Biochemist: The target is a PilZ domain-containing protein from Uliginosibacterium, or possibly one domain of it.

Target sequence: MLVQLMEVGDIPKDTGGAEKRSSARKRVHWRMLILLNAGEKKPGYVVDVSEGGMQLQSIHSFPTGSVLDVAVFVPDARKAGSYLPTRFQCKVAYQVLKGSEVVLGVAFVGAEDEALQRLRAAMNMS

Starting minibinder sequence: SLFSKEELYEVELFMNLMELYEEIVERAGEEALGISKKEMEVLSLKEMEEKYEEFKKIYEALNQ

Co-folded model of the target and the binder:
Amino acid sequence: MLVQLMEVGDIPKDTGGAEKRSSARKRVHWRMLILLNAGEKKPGYVVDVSEGGMQLQSIHSFPTGSVLDVAVFVPDARKAGSYLPTRFQCKVAYQVLKGSEVVLGVAFVGAEDEALQRLRAAMNMS
Amino acid sequence: SLFSKEELYEVELFMNLMELYEEIVERAGEEALGISKKEMEVLSLKEMEEKYEEFKKIYEALNQ
């Protein structure tokens, strides 16, 4: 499954133009969970990340302005192949249909300093 | 660190459960499991523990 996603993406061909986005964004493929009331969990992926927010890929939409509790499995920069489940509060800024799924653009509105530190470290990984 | 110990256990368990679900479906089809992804999203913690042990047994049998 993961291998096929990597082959489809052709991600390694990114050029300087795409990497020079004004928001300093990075394309990623990190697992995440949207944590809802009563223990309900909506799994999906983080597909783009910056210091101020993320894009989430999910089969569920949420209204603009919603504040979501999101567990992101952030890669551990100190231990290859390991992940650190990390909590973010995210406000939905927009959503876009992409095939049978929705891409949610979200902005961070709450995170502990350690969460942001993990995020920055993971963004600096090759 | 950002989750209580209980919350961290639960989110890690769920992710491990979903990864195992996906691997079994890839190898043996959805028929092997008797539960949909949608049903998995609302499992209680106890139900997740039970399903994880069940899926581990199925997965190990597939690897023999």

Structural biologist: All structures and binding changes here come from a model's predictions of each variant's interface, not from measurements.

Biochemist: What does Phe14Trp do in the binder's first helix?

Structural biologist: Predicted affinity is far lower. Phe14 rests against the target's Leu33, Lys41 and Pro43, and tryptophan reaches all three. Elsewhere, though, the binder loses contacts from Met15 to Leu33 and from Val42 to Glu40, along with Glu19's salt bridge to Arg31. The larger ring may push neighboring residues out of place.

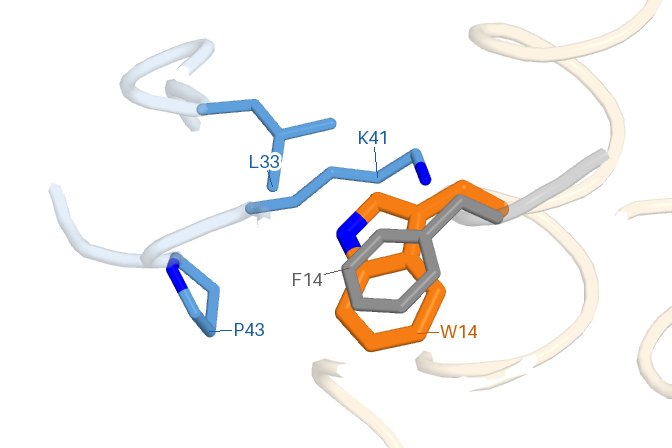
Phe14Trp beside the target's Leu33, Lys41 and Pro43, with the old side chain gray, the new one orange and target residues blue. Throughout, dashed lines are the polar contacts of just the one model drawn; the text follows the consensus of the predictions, so the two can differ.

Biochemist: And a smaller ring, Phe14His?

Structural biologist: It is predicted to bind much worse. Histidine keeps the target's Leu33 and Lys41 but misses Pro43, although the binder's Glu41 gains packing against the target's Lys42. A polar ring probably suits this largely nonpolar patch poorly.

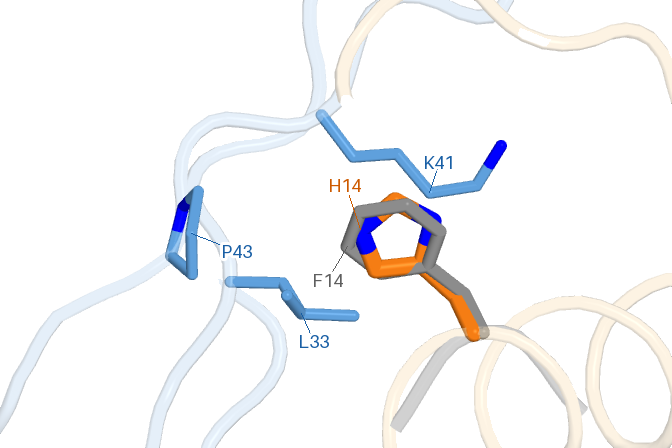
Phe14His with the target's Leu33, Lys41 and Pro43.

Biochemist: How does Asn16Gln + Val42Lys fare?

Structural biologist: The predicted effect is positive, and this candidate becomes the baseline. Asn16 has no stable contact, while glutamine just grazes the target's Tyr83. In the second helix, Lys42 lies against the target's Glu40, as valine did. A positive charge could help there, since the binder's Glu41 is also near that acid, but no salt bridge appears, and neither substitution can be credited separately.

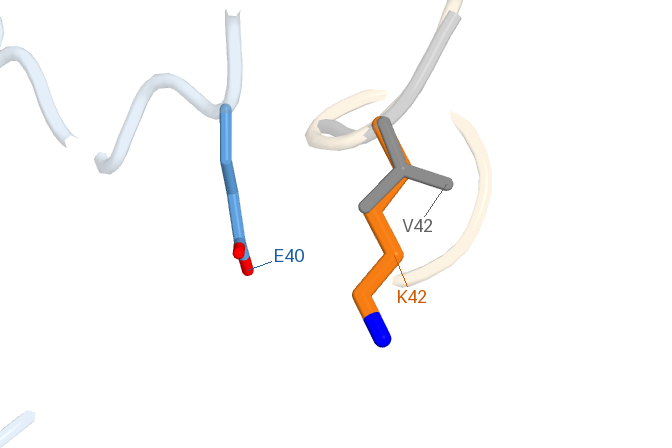
Val42Lys next to the target's Glu40.

Biochemist: What about Phe14Tyr, which adds a hydroxyl?

Structural biologist: Predicted affinity drops sharply. Tyrosine meets the target's Leu33 and Lys41 but not Pro43, while the binder's Val11 picks up Phe73. The site may lack room or a hydrogen-bonding partner for the hydroxyl.

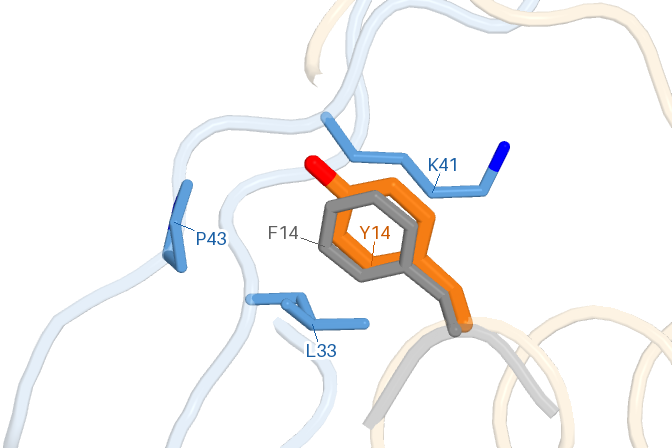
Phe14Tyr with the target's Leu33, Lys41 and Pro43.

Biochemist: What happens with Leu2Gly, in the binder's opening loop?

Structural biologist: It is predicted to bind better, so Gly2 joins the baseline. Leucine's packing on the target's Thr86 and Ala115 gives way to hydrogen bonds from the glycine backbone to Arg87 and Glu112. The binder's Ser1 also forms a backbone pairing with Arg87, hydrogen-bonds to Glu112 and settles against Glu114. Glycine's small size and flexibility probably let the chain end lie closer to the target.

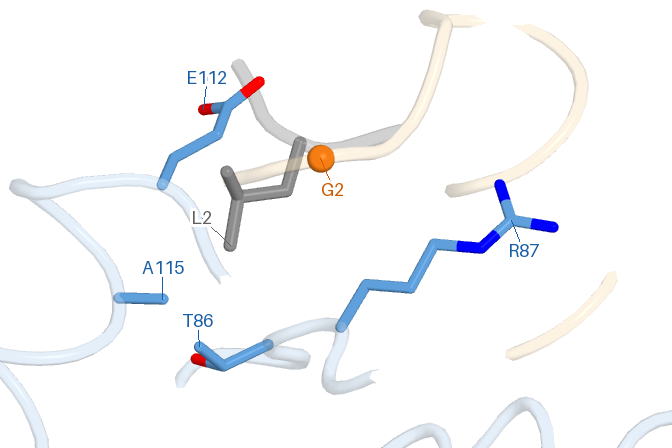
Leu2Gly among the target's Thr86, Arg87, Glu112 and Ala115.

Biochemist: Leucine is nonpolar but has no ring. How does Phe14Leu do?

Structural biologist: The predicted effect is strongly negative. Leucine keeps the target's Leu33 and Lys41 without reaching Pro43, and the binder's Glu10 and Glu41 stop packing on Lys41. New contacts from the binder's Val11 to Phe73, Met18 to Pro43 and Glu22 to Tyr45 don't compensate. Shape seems to matter as well as hydrophobicity.

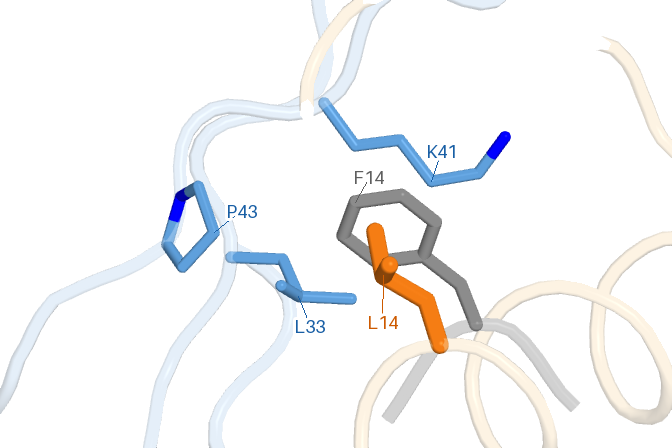
Phe14Leu with the target's Leu33, Lys41 and Pro43.

Biochemist: What comes of Glu19Met + Arg27Gln?

Structural biologist: Predicted affinity is about the same, and the baseline stays. Methionine trades Glu19's salt bridge with the target's Arg31 for packing against that arginine. Neither residue at binder position 27 holds a contact. The bridge looks dispensable, perhaps because the binder's Glu22 also pairs with Arg31.

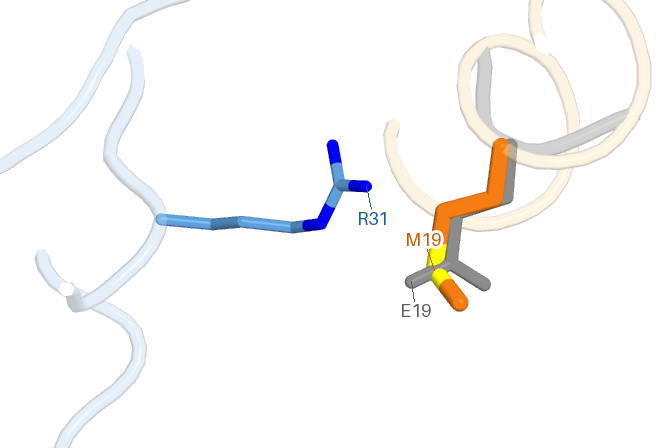
Glu19Met beside the target's Arg31.

Biochemist: And Leu8Gln + Glu12Thr + Lys37Met?

Structural biologist: The predicted effect is neutral. Glutamine covers the target's Pro85 as leucine did, while the shorter threonine gives up glutamate's packing there and only brushes Pro85 and Phe73. Binder position 37 skims Pro43 either way. Added packing from the binder's Val11, Met18 and Glu41 brings no net gain.

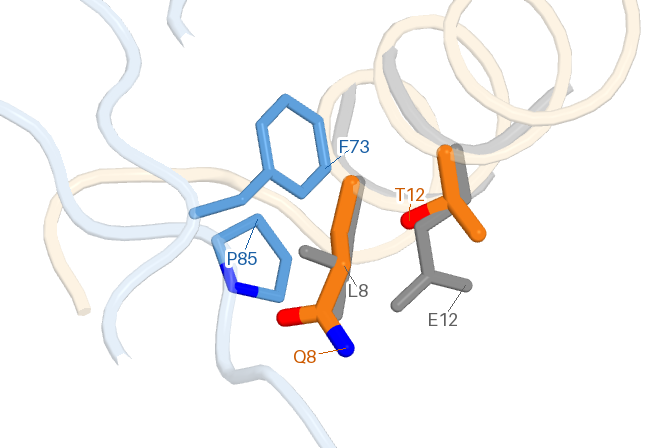
Glu12Thr and Leu8Gln near the target's Phe73 and Pro85.

Biochemist: What is the result of Phe14Tyr + Glu22Ala + Lys37Glu?

Structural biologist: This candidate is predicted to bind far worse. Tyrosine again misses the target's Pro43, alanine removes Glu22's salt bridge to Arg31, and Glu37 loses lysine's faint touch on Pro43. The binder's Glu41 also stops packing on Lys41. Phe14Tyr alone carries a large predicted penalty, so the cost of the other two is unclear.

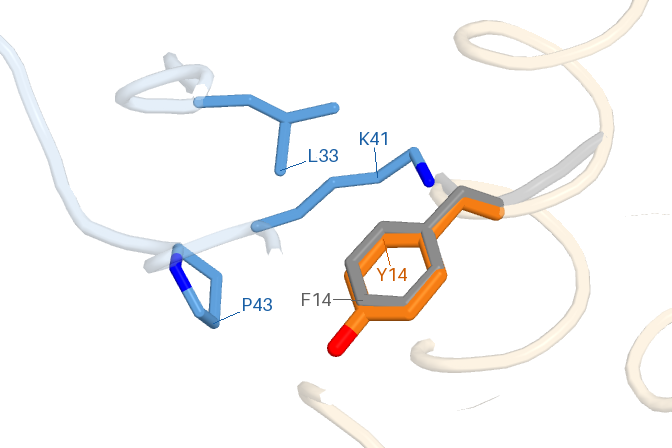
Phe14Tyr shown with the target's Leu33, Lys41 and Pro43.

Biochemist: What does Glu12Thr do by itself?

Structural biologist: Predicted affinity hardly moves. Glutamate's packing on the target's Pro85 is replaced by glancing contacts with Pro85 and Phe73. Neither the charge nor the reach of Glu12 appears necessary.

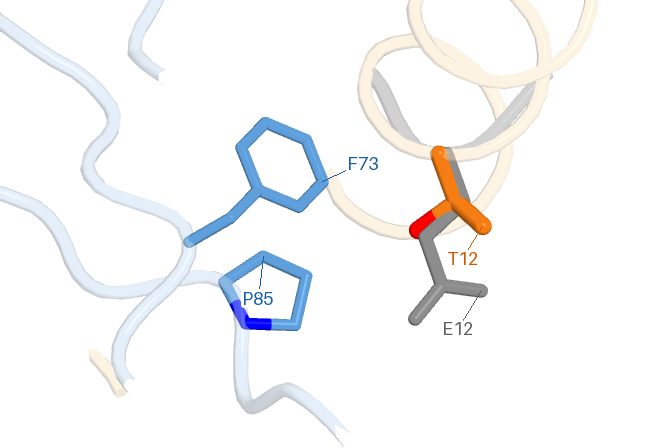
Glu12Thr near the target's Phe73 and Pro85.

Biochemist: How about Leu8Ala + Phe14Leu + Glu19Lys?

Structural biologist: Predicted affinity is much lower. The binder's placement is too uncertain to describe new contacts. The original residues meet the target's Pro85, the patch around Leu33, and Arg31, respectively. Phe14Leu could account for the drop, though a shortened side chain at Pro85 and a lysine near Arg31 might add to it.

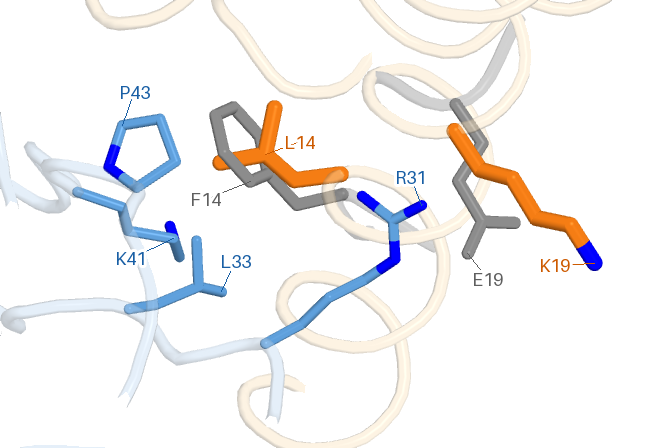
Phe14Leu and Glu19Lys with the target's Arg31, Leu33, Lys41 and Pro43.

Biochemist: Where does Leu8Gln + Glu12Thr + Glu30Lys land?

Structural biologist: It is predicted to bind about as well as the baseline. Gln8 keeps leucine's contact with the target's Pro85, Thr12 loosens glutamate's hold there, and the binder's Val11 gains Phe73. Position 30, in a binder loop, has no lasting target contact with either charge, which may be why the reversal is tolerated.

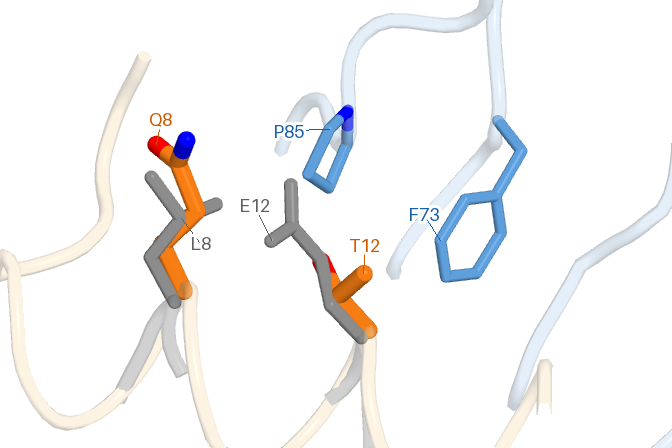
Glu12Thr and Leu8Gln beside the target's Phe73 and Pro85.

Biochemist: And Glu19Met alone?

Structural biologist: There is no appreciable predicted effect. The salt bridge to the target's Arg31 disappears, and methionine makes only marginal contact in its place. That supports the idea that this bridge contributes little.

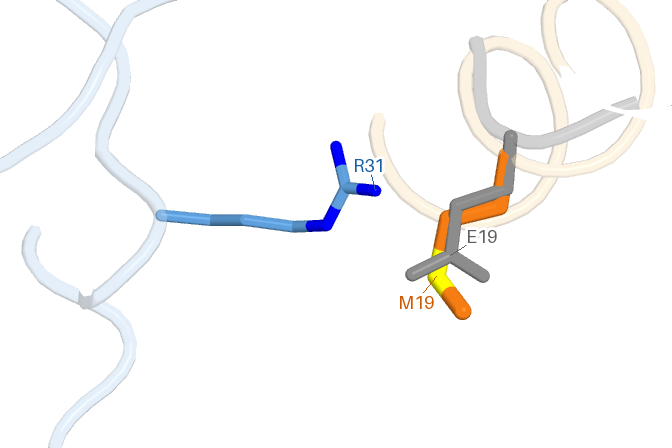
Glu19Met near the target's Arg31.

Biochemist: What does Phe14Ile + Glu22Asp give?

Structural biologist: A large fall in predicted affinity. Isoleucine meets the target's Leu33 and Lys41 but not Pro43. Aspartate preserves the Arg31 salt bridge and adds a hydrogen bond to Tyr45. The binder's Val11 gains packing, but its Lys37 approaches the like-charged Arg31, and Ser1 and Gly2 lose several contacts. Given the other replacements of Phe14, I suspect the isoleucine, though it isn't isolated here.

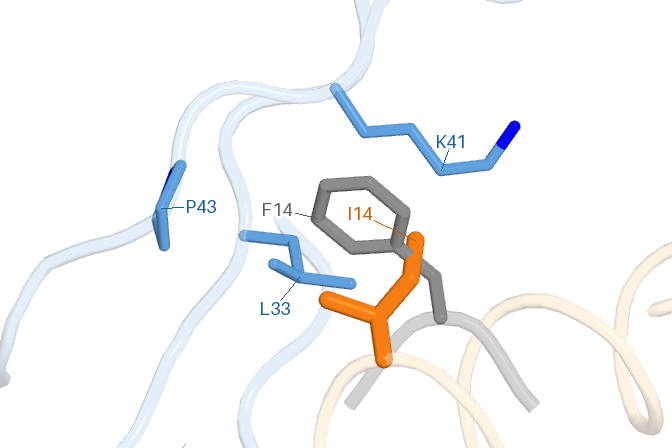
Phe14Ile with the target's Leu33, Lys41 and Pro43.

Biochemist: What happens with Met18Leu + Glu19Met + Met48Leu?

Structural biologist: Predicted affinity is higher, and all three enter the baseline. Met18 only skims the target's Pro43, whereas leucine sits firmly against it, a natural match for proline's nonpolar ring. Met19 swaps the Arg31 salt bridge for a light touch, and position 48, in the third helix, grazes the target's Lys41 before and after. Leu18 is the likeliest contributor, but no candidate separates it from the others.

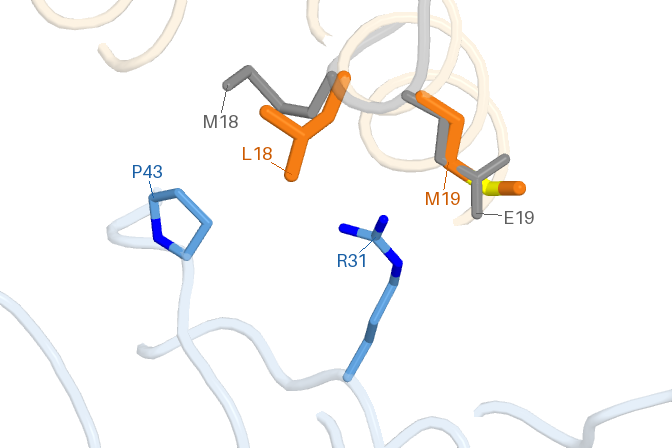
Met18Leu and Glu19Met with the target's Arg31 and Pro43.

Biochemist: How does Glu22Gln + Glu60Asp compare?

Structural biologist: It is predicted to bind worse. Glutamine has glutamate's size without its charge, and the salt bridge to the target's Arg31 fades to a slight contact. Binder position 60, in the third helix, makes no stable contact with either acid. With Glu19 already replaced, Arg31 is left without a salt bridge from the binder, which could explain the loss.

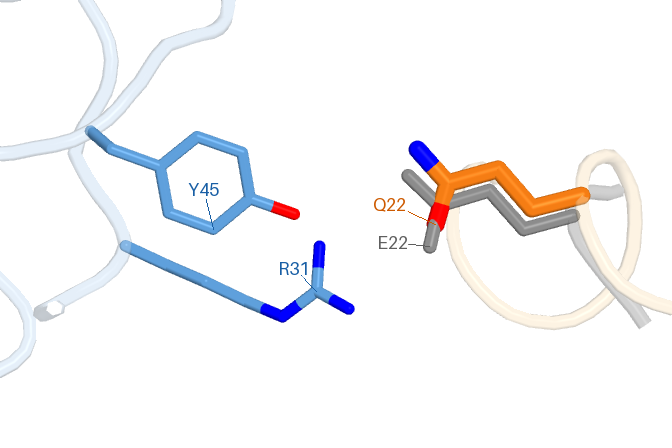
Glu22Gln near the target's Arg31 and Tyr45.

Biochemist: And Glu12Thr + Glu22Gln + Met40Leu?

Structural biologist: The predicted effect is negative. Gln22 again loses the bridge to the target's Arg31, and Thr12 only brushes Phe73 and Pro85. Binder position 40 stays clear of the target, while Val11 gains packing on Leu35. Glu12Thr alone is neutral in an earlier baseline, so suspicion falls on Glu22Gln.

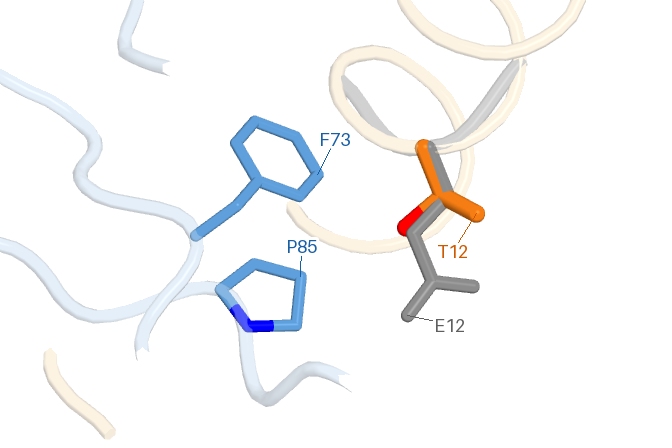
Glu12Thr with the target's Phe73 and Pro85.

Biochemist: What about Glu60Asp on its own?

Structural biologist: Predicted affinity is essentially unchanged, and neither side chain engages the target. This points to Glu22Gln as the costly half of their earlier pairing.

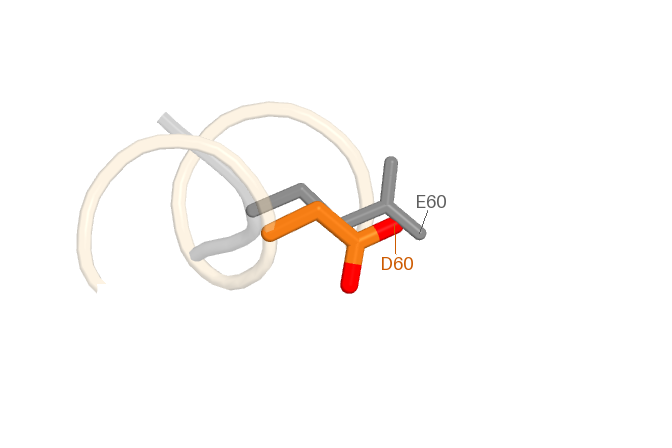
Glu60Asp, with no target residue close enough to draw.

Biochemist: How does Leu8Gln do alone?

Structural biologist: It is predicted to bind about equally well, so the baseline stands. Glutamine lies on the target's Pro85 as leucine does, and the binder's Val11 gains packing on Leu33. Glutamine's methylene groups probably supply enough nonpolar surface.

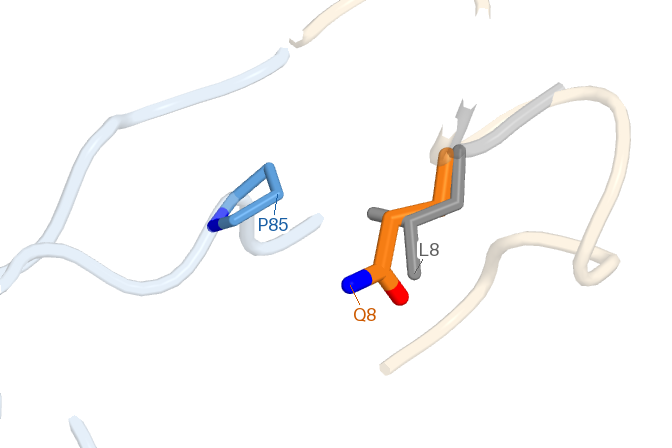
Leu8Gln against the target's Pro85.

Biochemist: Which design comes out best overall?

Structural biologist: The one carrying Leu2Gly + Asn16Gln + Met18Leu + Glu19Met + Val42Lys + Met48Leu. It is predicted to bind far better than the starting design, with a confidently modelled interface.

Final sequence: SGFSKEELYEVELFMQLLMLYEEIVERAGEEALGISKKEMEKLSLKELEEKYEEFKKIYEALNQ

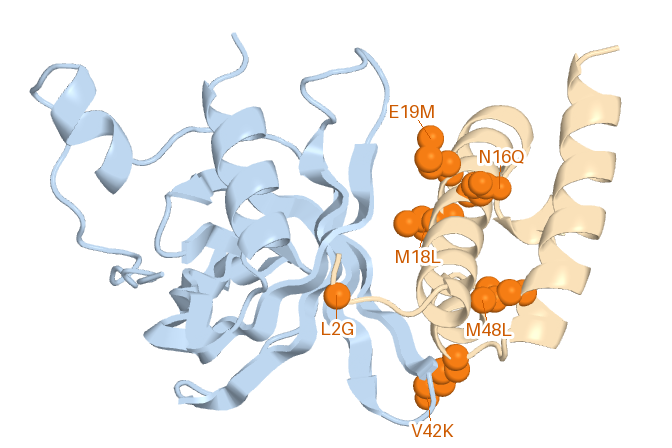
The final complex, with the target pale blue, the binder pale orange and side chains that differ from the start as orange spheres.

Biochemist: So what does this target want from a binder?

Structural biologist: Above all, the predictions favor phenylalanine at binder position 14, against the target's Leu33 and Lys41. Its Pro43 contact can't be the whole reason, since tryptophan keeps that contact and the final design's Phe14 lacks it. They also favor glycine at position 2, with the chain end hydrogen-bonding to the target's Arg87 and Glu112, and an acid at position 22 facing Arg31. Leu18 on the target's Pro43 and Lys42 on Glu40 look useful, though each arrives with other substitutions.

Several contacting binder residues are never varied, so their preferences are unknown. Phe3 nestles among the target's Leu35, Ala71, Pro85, Thr86 and Arg87, and Met15 meets Arg31, Leu33 and Phe73. Glu7, Glu10 and Glu41 form salt bridges with the target's Arg87, Lys41 and Lys42, respectively, and Glu41 also pairs its backbone with Lys41.

The binder tolerates glutamine at position 8, threonine at 12, methionine at 19 and aspartate at 60. The predictions argue against larger, more polar or aliphatic replacements for Phe14, and against leaving the target's Arg31 without an acidic partner.